# Mutating a minibinder against 5-formyltetrahydrofolate cyclo-ligase

The target is 5-formyltetrahydrofolate cyclo-ligase from Amylolactobacillus.

Target sequence: MTKKEFRTTQLYRLKQAQFTTKKESLALTQLLLAHPTFKSAKSIGITYSGALEVETSLIIQAAWRKGKRVYLPKTLPNRQMAFIEHTAKDELVLSSFGVPEPRYEERRVNNEVDLMIVPGIGFATDSHYRIGFGGGYYDRFLAHYPGQTVALVPTAMQFATAEWQIEPFDIPIQELILA

Starting binder sequence: EHSFTLEEFADLYAAFRSGDDASFRDLRRKYRRDGGGSDRSREIAAFLDRVLSAASDEDARRLFEEVFLRFLDAQ

The predicted pose of the binder on its target:
Amino acid sequence: MTKKEFRTTQLYRLKQAQFTTKKESLALTQLLLAHPTFKSAKSIGITYSGALEVETSLIIQAAWRKGKRVYLPKTLPNRQMAFIEHTAKDELVLSSFGVPEPRYEERRVNNEVDLMIVPGIGFATDSHYRIGFGGGYYDRFLAHYPGQTVALVPTAMQFATAEWQIEPFDIPIQELILA
Amino acid sequence: EHSFTLEEFADLYAAFRSGDDASFRDLRRKYRRDGGGSDRSREIAAFLDRVLSAASDEDARRLFEEVFLRFLDAQ
């Protein structure tokens, strides 16, 4: 099916699965914290998750507790992103889409963090392709990102094969952590 | 210092983060009823009272994060 058709159906499923996804977030967090790639990373990129996503607030807290630097995305014109260091004292500002974002500060940008924890709404467990919310931000970012990629995949986002059309520009995720 | 099991934390946190107010209130009623019978239930009930009394959702979230970090430190 097309990406648009898939997203429409999948967003409805995710809305119905919110409690389960948030509950699975704890197990997914524990698996991530034990993963060698997370343990070795000194800098991580991660989203401040929305209602339909795996909860990331505990991961952010754990990363800080373990001495890692945490970078959150700030959306920029032309579907670009910059990853900006976020500390416990920093405040977030809502984007035009209602998403909490850090304030842009060039000296705090690191687009080459050791580990990127990549969001999405569906992941193919055979090919590791992902489908996102449709903005194209991660597709563009990952095309030139040199570090390690991981996704935390709750049950509602797991598909044996991609049920959406894969485009030439789609980047598979290096490692999937499955609930 | 915590009496929470990890499963109990997961249920409470999921109810809080998903915005499922009915589930959250049901859990609070459960632990209030049981609190006269054990120190653990009493501590969980007191924790839930602090969450419901928090000045903001951010303050409530921090209460959960403090519990989680204690689990993490105990590992």

Every structure and binding outcome here is computed rather than measured.

## Asp11Trp, Ala15Phe and Leu69Asp

Binder Asp11 forms a salt bridge with target Lys23, Ala15 grazes target Phe19, and Leu69 rests against target Gln61 and Arg65. What happens when the first two become aromatic and the leucine becomes acidic?

Prediction: The mutant is computed to be strongly unfavorable, so the starting design stays. No reliable bound structure emerges. Losing both a salt bridge and nonpolar packing could be responsible, but no single mutation can be blamed.

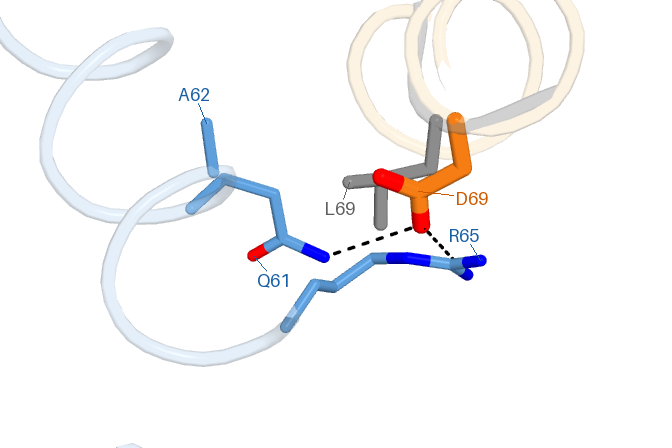
Leu69Asp, with the old side chain in gray, the new one in orange, and target Gln61, Ala62 and Arg65 in blue. Only one of the repeated predictions is pictured each time, with dashes for its possible hydrogen bonds; the text follows the consensus of the predictions, so the two can differ.

## Tyr13Leu, Ala15Trp and Asp20Thr

Binder Tyr13 lies against target Glu55 and Leu58 and hydrogen-bonds to target Ser57, while binder Ala15 and loop residue Asp20 skim target Phe19. How does changing all three play out?

Prediction: These mutations are predicted to destabilize the complex severely and are dropped. The binder cannot be placed with confidence, perhaps because leucine covers less surface than tyrosine or because tryptophan crowds the interface.

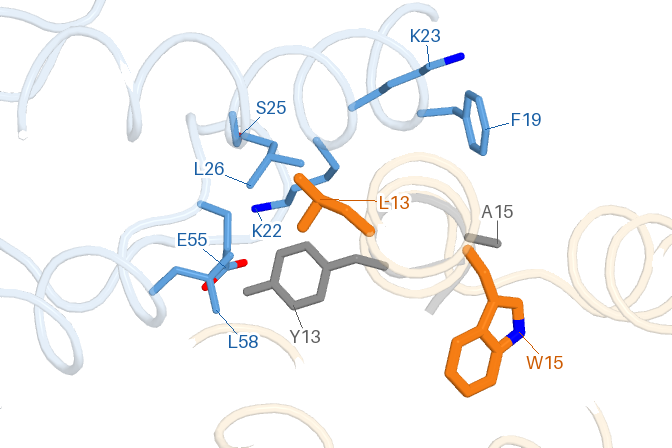
Tyr13Leu and Ala15Trp, overlaid on the earlier design's pose, with target residues including Phe19, Glu55 and Leu58.

## Ala15Val, Arg17Asn and Asp73Gln

Binder Arg17 contacts target Lys22 and pairs with target Glu55, while binder Asp73 pairs with target Arg65. What if both lose their charge and Ala15, beside target Phe19, grows to valine?

Prediction: The predicted effect is sharply negative, and the starting design remains. With no dependable pose the cause is uncertain, though removing salt bridges from two helices may contribute.

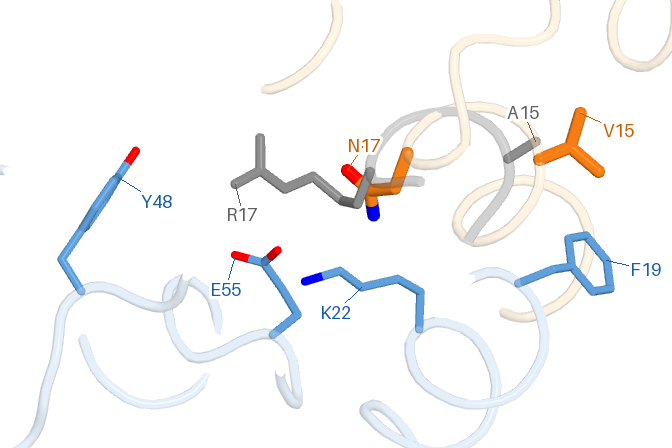
Arg17Asn and Ala15Val with target Phe19, Lys22, Tyr48 and Glu55.

## Tyr13Phe, Ala14Val and Ser18Met

Binder Tyr13 hydrogen-bonds to target Ser57, Ala14 nestles among target Phe19, Lys22 and Lys23, and Ser18 meets target Gln18 and Phe19. How does a more hydrophobic face fare?

Prediction: This mutant is predicted to bind more weakly and is set aside. Binder Phe13 keeps its packing but lacks the hydrogen bond, Met18 leaves target Phe19, and Arg17 leaves target Lys22. Binder Val14 keeps the same neighbors, though its bulk may hold the helix farther out.

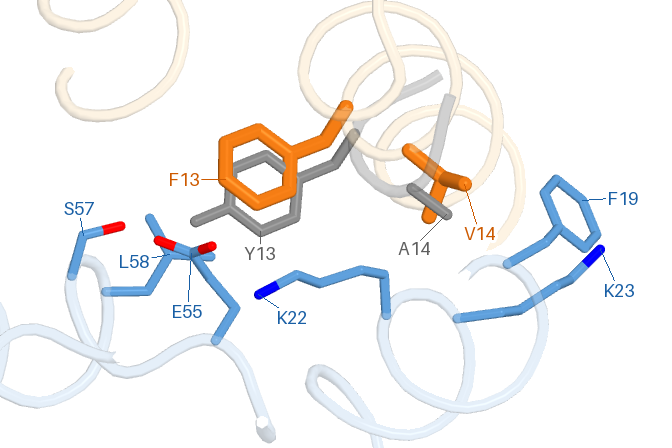
Ala14Val and Tyr13Phe with target Phe19, Lys22, Lys23, Glu55, Ser57 and Leu58.

## Tyr13Trp, Ala14Gly and Glu65Gln

Binder Tyr13 and Glu65 hydrogen-bond to target Ser57 and Gln61, respectively, and binder Ala14 touches target Phe19, Lys22 and Lys23. What comes of a larger ring, a missing methyl group and an amide replacing the acid?

Prediction: The combination is predicted to be highly deleterious and is not kept. Both hydrogen bonds vanish, and binder Gly14 makes only faint contact. Binder Phe9 loses target Leu58 while Ala10 gains target Lys23, suggesting that the first helix shifts.

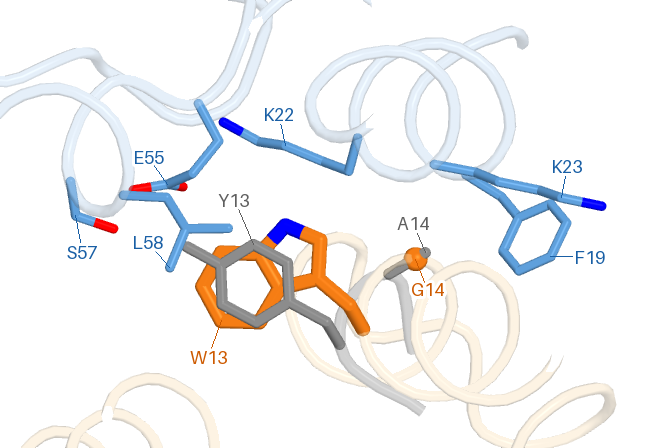
Tyr13Trp and Ala14Gly with target Phe19, Lys22, Lys23, Glu55, Ser57 and Leu58.

## Ser23Arg

Ser23, on the binder's second helix, has no consistent contact with the target. Does a long, charged side chain here matter?

Prediction: Ser23Arg is predicted to stabilize the complex, making this the best design so far. Binder Arg23 reaches target Phe19. Arginine can lie against an aromatic ring and attract it through a cation-pi interaction, which may explain the gain.

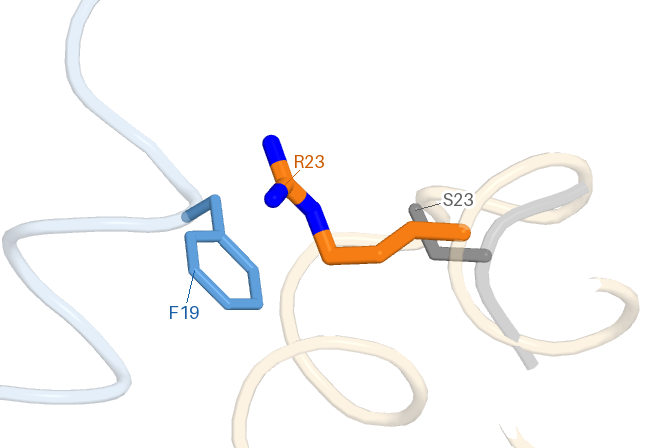
Ser23Arg with target Phe19.

## Ala14Gly, Arg17Tyr and Glu65Val

Binder Ala14 sits among target Phe19, Lys22 and Lys23, Arg17 pairs with target Glu55, and Glu65 hydrogen-bonds to target Gln61. What follows from trimming the alanine and removing both charges?

Prediction: The set is predicted to be neutral and is not adopted. The salt bridge and hydrogen bond go, as do other contacts, including binder Tyr13's bond to target Ser57. Binder Gly14 makes little contact, but Ala15 gains target Phe19 and Ser18 gains target Lys22, possibly offsetting the losses.

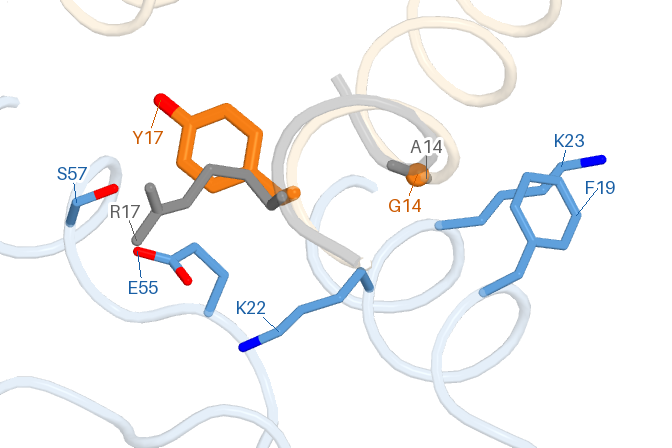
Arg17Tyr and Ala14Gly with target Phe19, Lys22, Lys23, Glu55 and Ser57.

## Asp11Glu

Binder Asp11 forms a salt bridge with target Lys23. What does lengthening it by one carbon do?

Prediction: Computed binding is essentially unchanged, so aspartate stays. Binder Glu11 only brushes target Phe19 and Lys23, which suggests that the salt bridge contributes little.

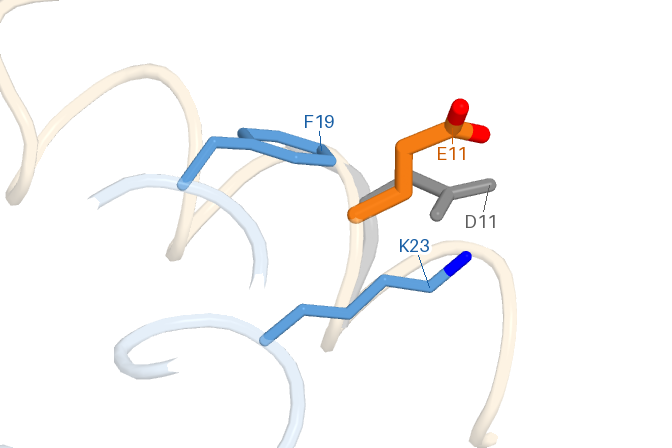
Asp11Glu with target Phe19 and Lys23.

## Arg23Val

Binder Arg23 leans on target Phe19. How does a short hydrophobic side chain compare?

Prediction: The valine mutant is predicted to bind more weakly, and arginine is retained. Valine still touches target Phe19, so contact alone does not explain the difference. Arginine's reach or charge probably matters.

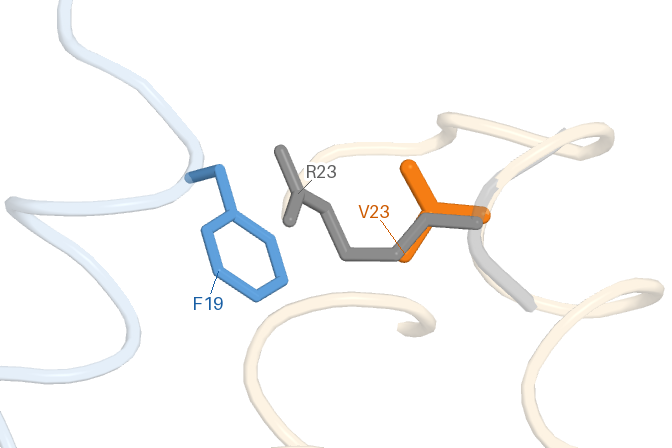
Arg23Val with target Phe19.

## Glu7Asp, Asp11Glu and Ala14Gly

Binder Glu7 and Asp11 both form salt bridges with target Lys23, and binder Ala14 meets target Phe19, Lys22 and Lys23. What if the acids trade lengths and the alanine loses its methyl group?

Prediction: The predicted effect is positive, and all three mutations join Ser23Arg in the best design so far. Both salt bridges disappear, while binder Ala15 gains target Phe19 and Ser18 gains target Lys22. Glycine may let the helix settle closer. However, it also appears in a neutral mutant and a highly deleterious one, so it cannot take sole credit.

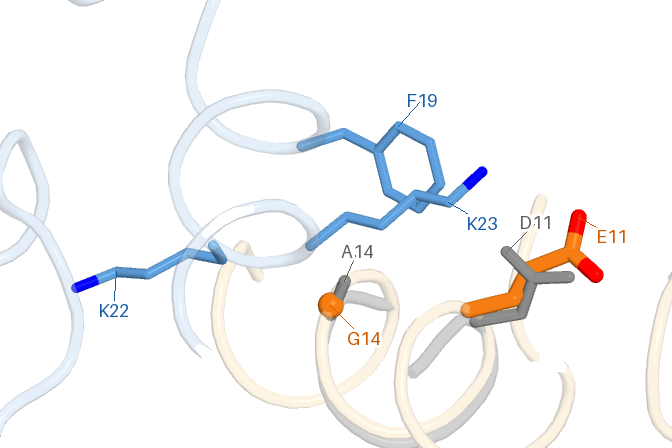
Ala14Gly and Asp11Glu with target Phe19, Lys22 and Lys23.

## Ala10Gly

Binder Ala10 rests on target Leu26. What does glycine do here, one helical turn from binder Gly14?

Prediction: This mutation is computed to be unfavorable, so alanine stays. Binder Gly10 hardly reaches target Lys23 and Leu26. The methyl group likely supplies useful hydrophobic contact, and another glycine may also loosen the helix.

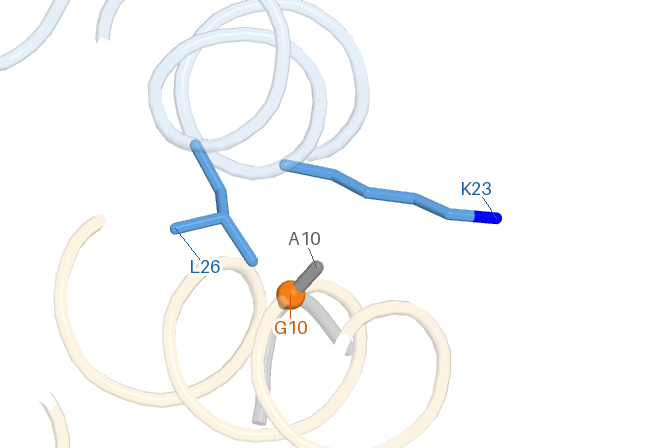
Ala10Gly with target Lys23 and Leu26.

## Ser18Thr, Phe68Tyr and Asp73Glu

Binder Ser18 touches target Gln18, Phe19 and Lys22; Phe68 covers target Leu26, Thr29, Leu58 and Ala62; and Asp73 pairs with target Arg65. What is the effect of slightly enlarging each?

Prediction: The mutant is predicted to bind far more weakly and is discarded. Binder Tyr68 hydrogen-bonds to the backbone of target Leu26 but loses target Ala62. Binder Thr18 loses target Lys22, Glu73 forms no salt bridge, and Arg17 sits near the like charge of target Lys22. Even conservative changes may together upset a close fit.

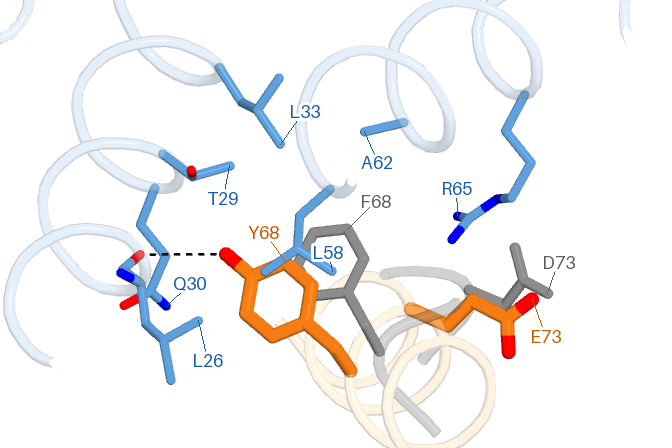
Phe68Tyr and Asp73Glu with target residues including Leu26, Thr29, Leu58, Ala62 and Arg65.

## Asp21Glu

Asp21, on the binder's second helix, makes no lasting target contact. Does a longer acid change anything?

Prediction: The swap is predicted to be neutral and is not carried forward. Binder Glu21 also stays clear of the target, the likely reason.

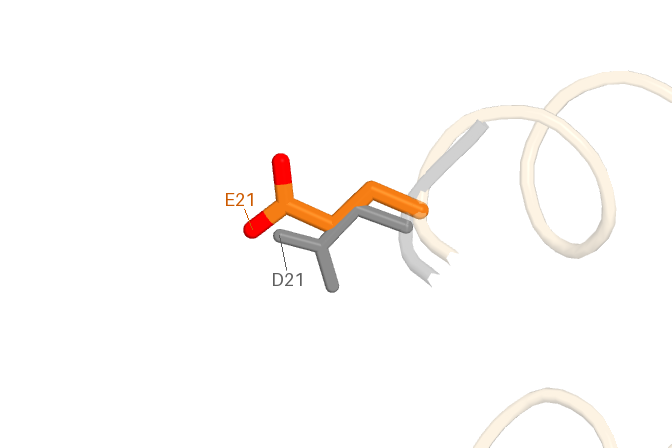
Asp21Glu, with no target residue near enough to draw.

## Arg17Met, Glu43Gln and Leu69Phe

Binder Arg17 pairs with target Glu55, Glu43 lies off the interface, and Leu69 contacts target Gln61 and Arg65. What results from removing two charges and adding a ring?

Prediction: Predicted binding stays about level, and the best design so far stands. Binder Met17 keeps its packing without the salt bridge, and Phe69 adds target Ala62. Meanwhile, binder Leu72 loses target Ala62 and Arg65, and Tyr13 loses its bond to target Ser57. The ring seems mainly to redistribute contact.

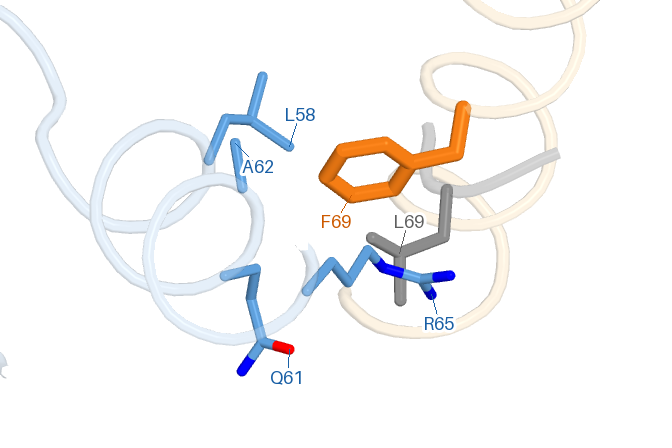
Leu69Phe with target Leu58, Gln61, Ala62 and Arg65.

## Arg17Met

Binder Arg17 lies along target Lys22 and Glu55, forming a salt bridge with the latter. What does methionine do on its own?

Prediction: The mutation is predicted to be neutral, and arginine stays. Methionine touches the same target residues, suggesting that a long side chain matters more here than its charge.

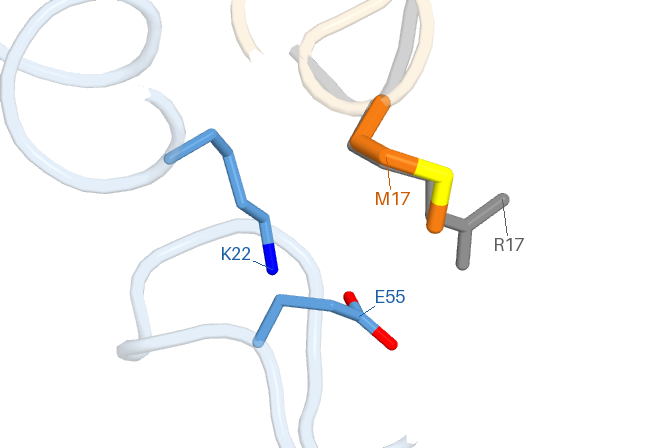
Arg17Met with target Lys22 and Glu55.

## The final design and what this target wants

The best design overall carries Glu7Asp, Asp11Glu, Ala14Gly and Ser23Arg. It is predicted to bind far more tightly than the starting design, with a confidently modelled interface.

Final sequence: EHSFTLDEFAELYGAFRSGDDARFRDLRRKYRRDGGGSDRSREIAAFLDRVLSAASDEDARRLFEEVFLRFLDAQ

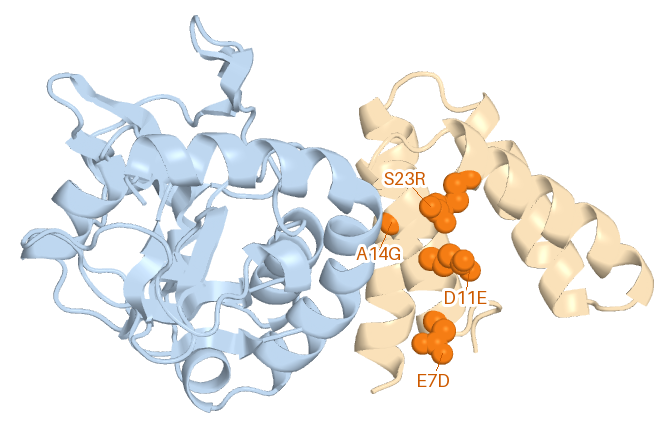
The final complex, with the target in pale blue, the binder in pale orange and the mutated side chains as orange spheres.

The predictions favor a hydrophobic center in which binder Leu6, Phe9, Ala10, Tyr13 and Phe68 cover target Leu26 and Leu58, with the tyrosine also hydrogen-bonding to target Glu55 and Ser57. On one flank, binder Glu65, Leu69 and Leu72 follow the target helix from Gln61 to Lys66, and binder Asp73 pairs with target Arg65.

Around target Phe19 and Lys22, they favor small residues at binder positions 14, 15 and 18, a long side chain at 17 and arginine at 23. The salt bridges to target Lys23 and Glu55 appear dispensable.

Single mutations argue against glycine at binder position 10 and valine in place of Arg23. Replacing binder Tyr13, Phe68 or Asp73, putting an acid at 69, or enlarging 14, 15 or 18 also looks risky in the predictions, though that evidence comes only from combined mutations.